A lone phenylalanine, set in a loop beside serines, stands out in this arginine-rich site on the target, an AAA family ATPase. The design to be fitted against it is a 68-residue minibinder.

Target sequence: MVERVGLAEATLLATSTRTPRLLIVAGTSGTGKSSTARRILLERDFTRCVSTDAIREVLRTTDPERSRPALHRSSFSQGGTGDAVLDWLETCDALEDGIRATVERARREGIDLLLEGVHVVPMDRLLQAWRRDGGVAVGVVLNVIDEAQHKAMLREREEVSWRRADRYIASLDRIRAIQDGLVDRAKVAGWPVIDVDRHDEVKRILHHMDLAWNALQA

Starting binder: MSKKKKKKKLTKEELKEKLYSSLLAFYRGESYDDVTKRENDIGEQYGDIEDLVDIFLDLYEKKEKENE

Predicted starting complex, target first:
């Protein structure tokens, strides 16, 4: 084997590391967004993975007076309006600056970002700056079609903590309403909706990433 | 009581430690009032924690300037 560090090899490596990828995996509790993100992280060697729940914890730390009530409740808890979707949007609004800062920091650094969570409203403008910089940007929404299956996935996820599972199950109607709100907004924004109870969601997401990559190269 | 209970502004280092500790507690599943992520191995997330701390230190400082 001929070992050489040539201009062509260095250029190839730089090109690979200089074409950053943004992937946003949005979904409610029980859709497997965290496990999906983890599988993709391992499969495609993303350099940074951030949960919107982690962003929320950081923002809560900077709001000890609880001046932003939407930071201090779950996305499916009752908020200011009582409507599941509007109350969820309040939590999205509360995290908006943090999410934007996270996406923009990775864009400026030219590194990959996998962002997952419920607090992302599907919007094309989240992806636009990334694409203008010549990067690959894809947003998807995870969906569980069957309610009974969604309930089972929530129960399975919280098997170690029965009290937590009961809380999610008691809020299933609100969680399902938020899922519908995410799906509706994904359709408007042109984000794929992945039915995780019918398809291998990782393969579907990677297909969309490959399509976006191929379109960039064309 | 009036607004005489001014909290001392945290130094950048103190805020950094507070943010880091909060994220560690979150990844260990010690936050109970929301969706809790189960962590079997948090080692691979230390880099992400440090990056988040830096991002939010910058965001916090920017908001402080807007309020001056």
């Amino acid at each position: 084997m001929v070992e050489r560090v040539g201009l062509a090899e260095a250029t190839l490596l730089a090109t690979s590391t200089r074409t950053p990828r943004l992937l946003i995996v949005a979904g409610t509790s029980g859709t497997g967004k965290s496990s999906t993100a983890r599988r993709i992280l391992l499969e495609r060697d993303f350099t940074r993975c951030v949960s919107t729940d982690a962003i929320r914890e950081v923002l809560r730390t900077t709001d000890p007076e609880r001046s932003r009530p939407a930071l201090h409740r779950s996305s499916f808890s009752q908020g200011g309006t009582g409507d599941a979707v509007l109350d969820w949007l309040e939590t999205c609004d509360a995290l908006e600056d943090g999410i934007r800062a996270t996406v923009e920091r990775a864009r400026r650094e030219g590194i990959d970002l996998l962002l997952e969570g419920v607090h992302v409203v599907p919007m094309d403008r989240l992806l636009q700056a990334w694409r203008r910089d010549g990067g690959v940007a894809v947003g998807v929404v995870l969906n569980v079609i069957d309610e009974a299956q969604h309930k089972a996935m929530l129960r399975e996820r919280e098997e170690v903590s029965w009290r937590r599972a009961d809380r999610y199950i008691a809020s299933l109607d609100r969680i399902r309403a938020i899922q519908d709100g995410l799906v509706d907004r994904a359709k408007v924004a042109g984000w794929p909706v992945i039915d995780v109870d019918r398809h291998d969601e990782v393969k579907r997401i990677l297909h969309h990433m490959d399509l976006a990559w191929n379109a960039l190269q064309a | 009581m009036s607004k005489k209970k001014k909290k001392k502004k945290l130094t950048k280092e103190e805020l950094k430690e507070k943010l880091y500790s909060s994220l560690l507690a979150f990844y260990r599943g010690e936050s109970y009032d929301d969706v809790t992520k189960r962590e079997n191995d948090i080692g691979e997330q230390y880099g992400d924690i440090e990056d988040l701390v830096d991002i939010f230190l910058d965001l916090y400082e920017k908001k402080e300037k807007e309020n001056e």

Every structure and outcome here comes from computation, and none has been measured in the laboratory.

What does D33→L + R38→H + L52→E do to the starting binder? The first two positions lie in the loop between its helices and the third in helix 2. Their contacts are unknown because the binder cannot be placed reliably on the target. The predicted effect is negative. The variant has no dependable placement either, so the starting sequence remains the working design.

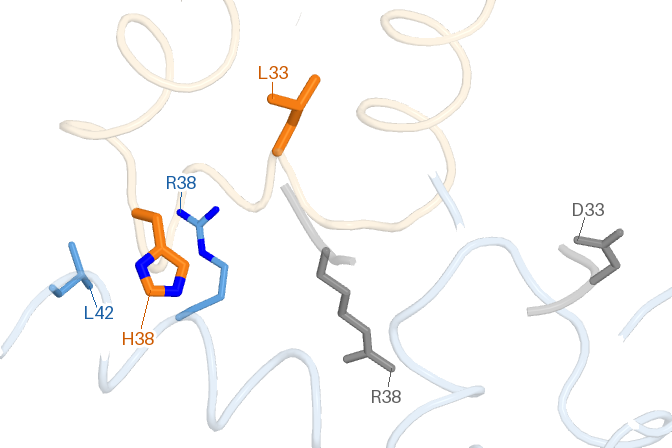
Binder D33→L + R38→H near target R38 and L42, with the old binder overlaid on the new pose, old side chains gray, new ones orange and target residues blue. Each close-up shows one of several predicted models, with close polar atoms joined by dashes; some don't hold up in repeat predictions, and the text doesn't count them.

How does I55→L fare? It moves a branch in a side chain of binder helix 2 that has no known partners. The effect is predicted to be negative, and with the pose still uncertain, no contact explains why.

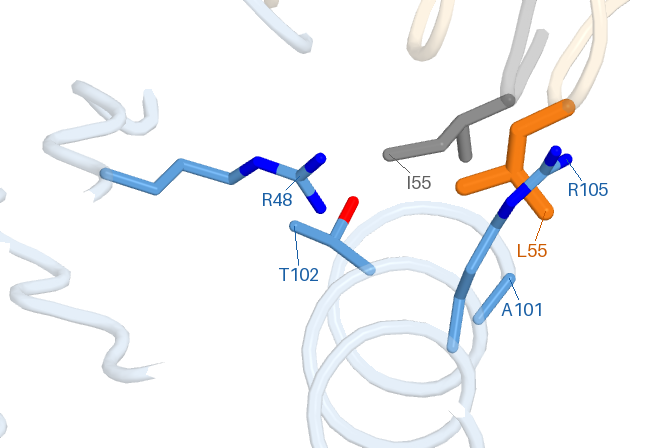
Binder I55→L with target R48, A101, T102 and R105.

What about L59→N, a turn further along the same helix? A leucine with no assignable contacts becomes a polar amide. The prediction is again negative. Losing hydrophobic surface may matter, but there is no trustworthy complex to check this against.

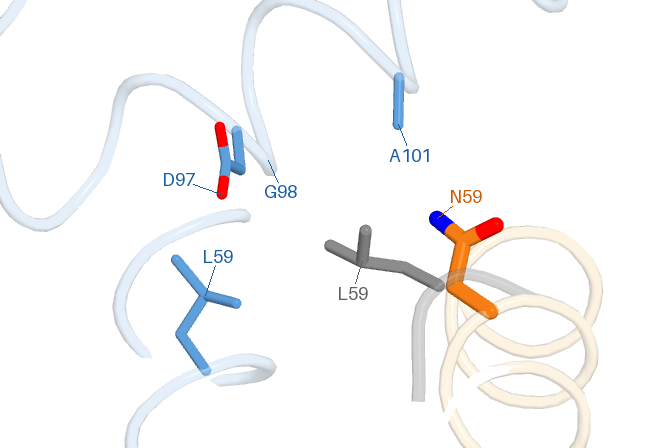
Binder L59→N with target L59, D97, G98 and A101.

What follows from F26→R in binder helix 1? An aromatic ring, its partners unknown, gives way to a flexible cation. The predicted effect is negative. The pose stays unresolved, although extra positive charge plausibly suits an arginine-rich site poorly.

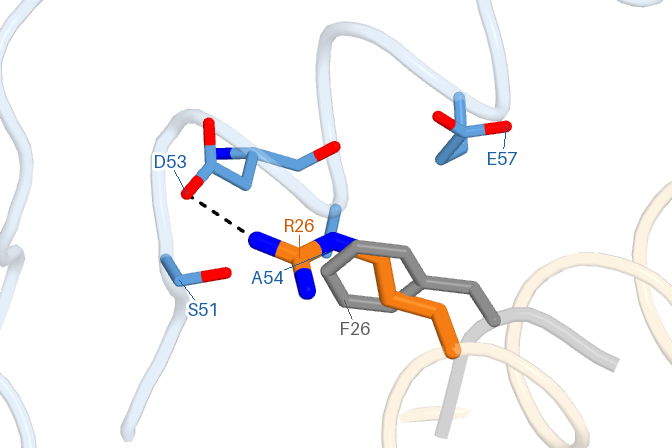
Binder F26→R with target S51, D53, A54 and E57.

Does F56→L make a difference? It keeps this helix 2 position hydrophobic while removing a ring whose contacts cannot be read. The computed effect is negative, and the binder still lacks a settled position from which to infer a cause.

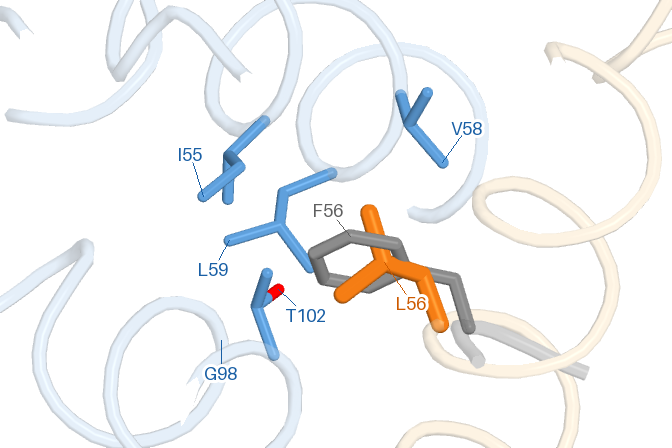
Binder F56→L with target I55, V58, L59, G98 and T102.

What happens with K37→E? This reverses the charge of a binder loop lysine that has no established contacts. The predicted effect is positive, and the variant becomes the working design. The binder now takes a credible pose, with E37 resting against target S74, F76 and Y168. An acid probably suits the basic site better than lysine does, even though it lies near the like charge of target D53.

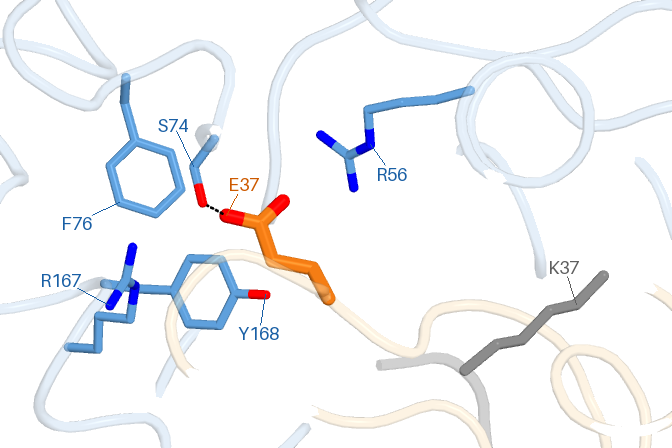
Binder K37→E with target R56, S74, F76, R167 and Y168, the old binder overlaid on the new pose.

How does the design respond to Y60→F? The binder tyrosine, in helix 2, lies against target T62, and the substitution removes its hydroxyl. The predicted effect is about neutral, so Y60 stays. F60 touches target V58 and L59 as well as T62, while binder E37 gains a salt bridge to target R167 and leaves F76. These changes may offset one another.

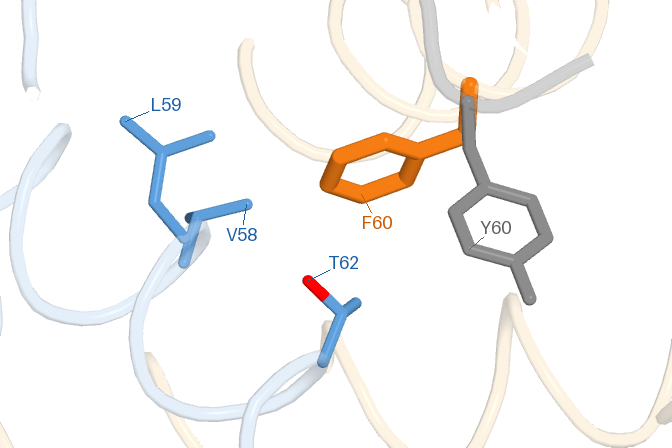
Binder Y60→F with target V58, L59 and T62.

What comes of Y32→E, at a binder loop tyrosine that leans on target W162? The prediction is positive, and the substitution is kept. E32 forms salt bridges with target R60 and R66. Nearby, backbone hydrogen bonds appear between binder V35 and target R56, and between binder E37 and target D53. Charge pairing and a reseated loop seem to outweigh the aromatic contact.

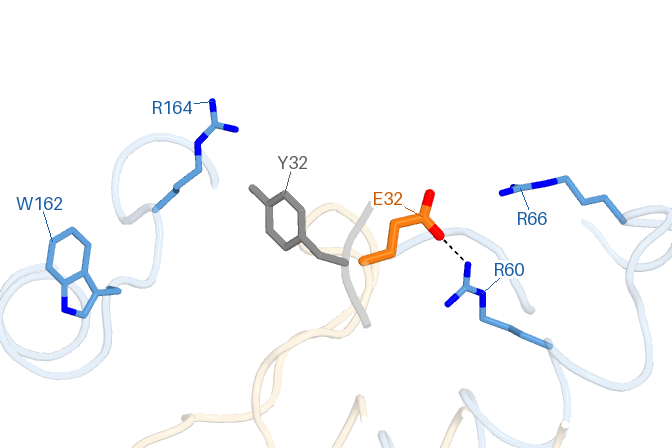
Binder Y32→E with target R60, R66, W162 and R164.

What does D51→F do in binder helix 2, where the aspartate makes a salt bridge with target R48? Its predicted effect is positive, and F51 joins the working design. The ring keeps contact with R48 and also reaches target V50, R105, A106 and I111. Those nonpolar residues and the arginines' carbon stems probably form a patch better served by a large hydrophobe than by a charge. Meanwhile, target R60 switches partners from binder E32 to D33.

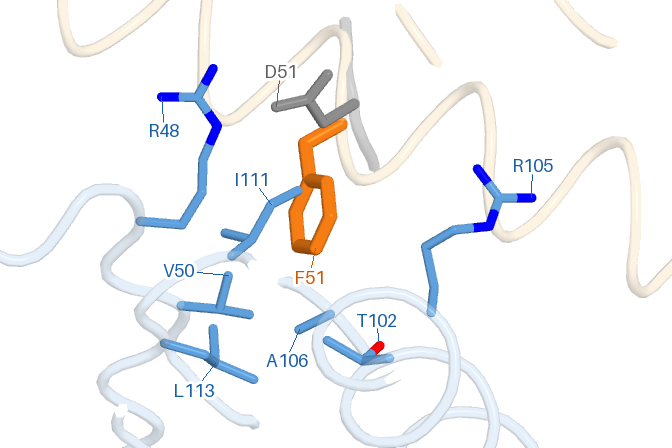
Binder D51→F with target R48, V50, R105, A106 and I111.

How does D33→N turn out? This binder loop aspartate pairs with target R56 and R60 but also sits near the acidic E57. The prediction is essentially unchanged, and D33 is retained. N33 gives up the salt bridges and hydrogen-bonds to target E57, so lost attraction may roughly balance relieved repulsion.

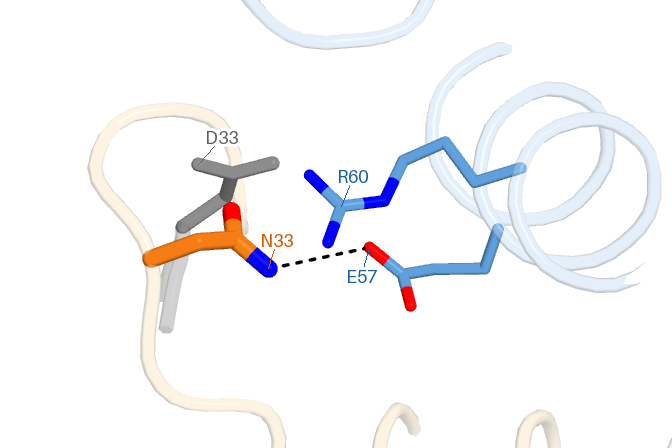
Binder D33→N with target E57 and R60, the old binder overlaid on the new pose.

What does F56→L do in the present working design? Here the binder ring nestles among target I55, V58, L59 and G98. The predicted effect is negative, as it was earlier. Leucine reaches only V58, the pose moves, and binder S22 and L23 lose interactions with target T61 and V58, respectively. The smaller side chain seems unable to span this hydrophobic surface, and F56 stays.

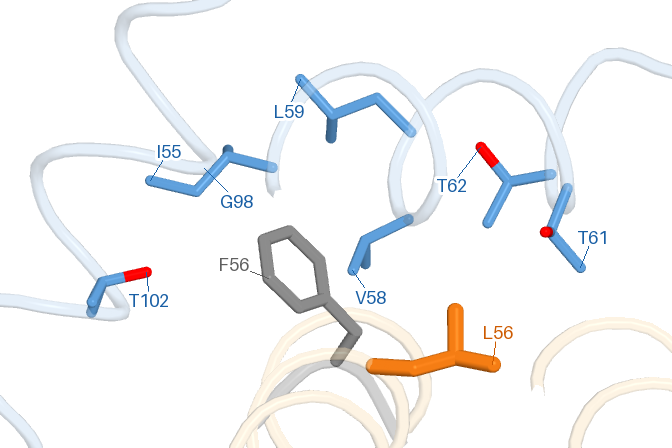
Binder F56→L with target I55, V58, L59, T61, T62 and G98.

What about D34→E + R38→Y, at two binder loop positions without any consistent target partner? The computed effect is positive, and both substitutions are carried forward. E34 makes a salt bridge with target R163, while Y38 settles against target S51 and D53, with a backbone hydrogen bond to the latter. Binder E37 also gains hydrogen bonds to target S75. A longer acid and the removal of a cation could each help seat the loop, so neither takes the credit alone.

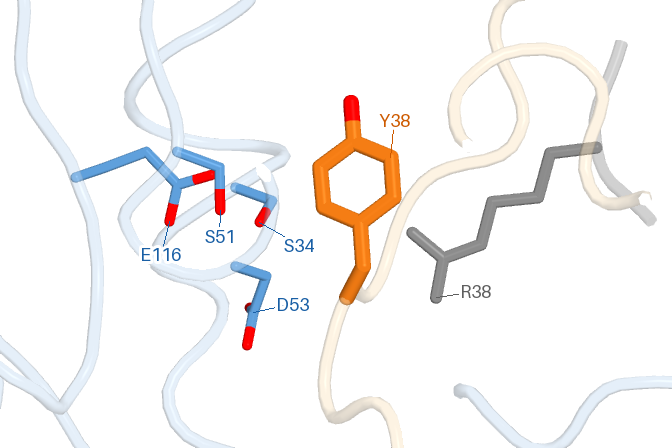
Binder R38→Y with target S34, S51, D53 and E116, the old binder overlaid on the new pose.

What results from E37→V + I55→M? By now binder E37 hydrogen-bonds to target S29 and S75 and lies against S74 and F76, while binder I55 touches target A101, T102 and R105. The predicted effect is strongly negative, and neither substitution is kept. V37 finds no lasting partner, M55 loses R105, and the binder shifts. Valine's inability to make the glutamate's hydrogen bonds is a likely cause, but the methionine's share cannot be separated out.

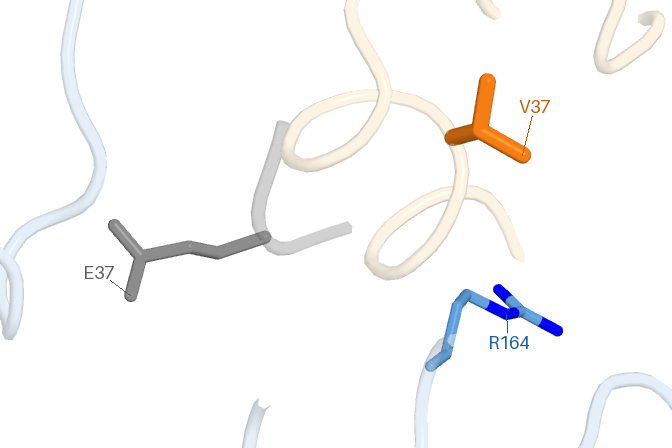
Binder E37→V with target R164, the old binder overlaid on the new pose.

How does K7→Q + S22→P + Y27→W fare? Binder K7, in the N-terminal loop, grazes target P64 and E65. In binder helix 1, S22 hydrogen-bonds to target T61 and Y27 just brushes target A54. The prediction is sharply negative, leaving the working design as it is. Q7 and W27 hold no stable contacts, P22 scarcely reaches T61, and the pose changes. Proline may distort the helix, though the other two substitutions could contribute.

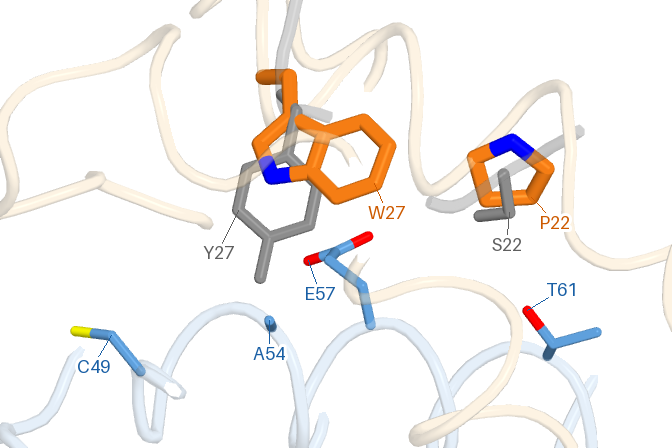
Binder S22→P + Y27→W with target C49, A54, E57 and T61.

What follows from S22→A + V35→T + I55→V? Binder S22 has its hydrogen bond to target T61, loop residue V35 rests on target R73, and I55 meets target A101, T102 and R105. The effect is predicted to be positive, and all three are kept. A22 still touches T61, V55 keeps the isoleucine's partners, and binder L59 now reaches target A101. T35 stays on R73 and adds a hydrogen bond to target R56 and a backbone one to target S74. These bonds may explain the gain, but no variant tests the threonine alone.

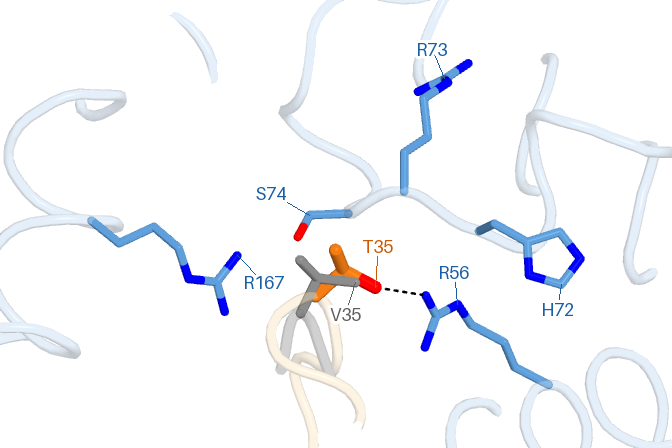
Binder V35→T with target R56, H72, R73, S74 and R167.

This variant is the best overall, predicted to be far better than the start and modelled with a reliable interface. It carries S22→A + Y32→E + D34→E + V35→T + K37→E + R38→Y + D51→F + I55→V.

Final binder: MSKKKKKKKLTKEELKEKLYSALLAFYRGESEDETTEYENDIGEQYGDIEFLVDVFLDLYEKKEKENE

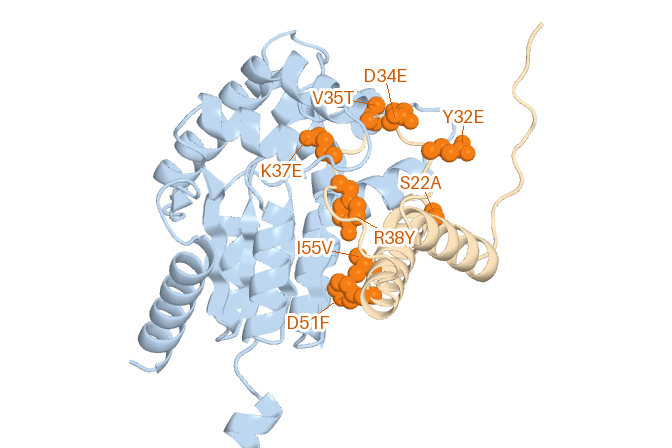
The whole final complex, with the target pale blue, the binder pale orange and the side chains that differ from the start as orange spheres.

The predictions favor a binder with an acidic, hydrogen-bonding loop between two largely hydrophobic helical faces. In the loop they favor glutamate at 37, against target S29, S74, S75 and F76. Around it, binder T35 and Y38 meet target R56, R73, S51 and D53, while binder D33 and E39 pair with basic residues, although asparagine serves about as well at 33. Glutamates at 32 and 34 belong to favored variants too, but their salt bridges do not persist in the final model.

In binder helix 2, the predictions favor phenylalanine at 51, for the patch around target V50 and I111, and at 56, for target I55, V58 and L59. A beta-branched valine or isoleucine fits binder position 55. In helix 1, binder L19, A22, L23 and F26 cover the target helix from D53 to T61. The predictions argue against a cation at 26 or 37, a smaller side chain at 56, leucine at 55 and asparagine at 59. On the less direct evidence of combined substitutions, valine at 37 and proline at 22 are also best avoided.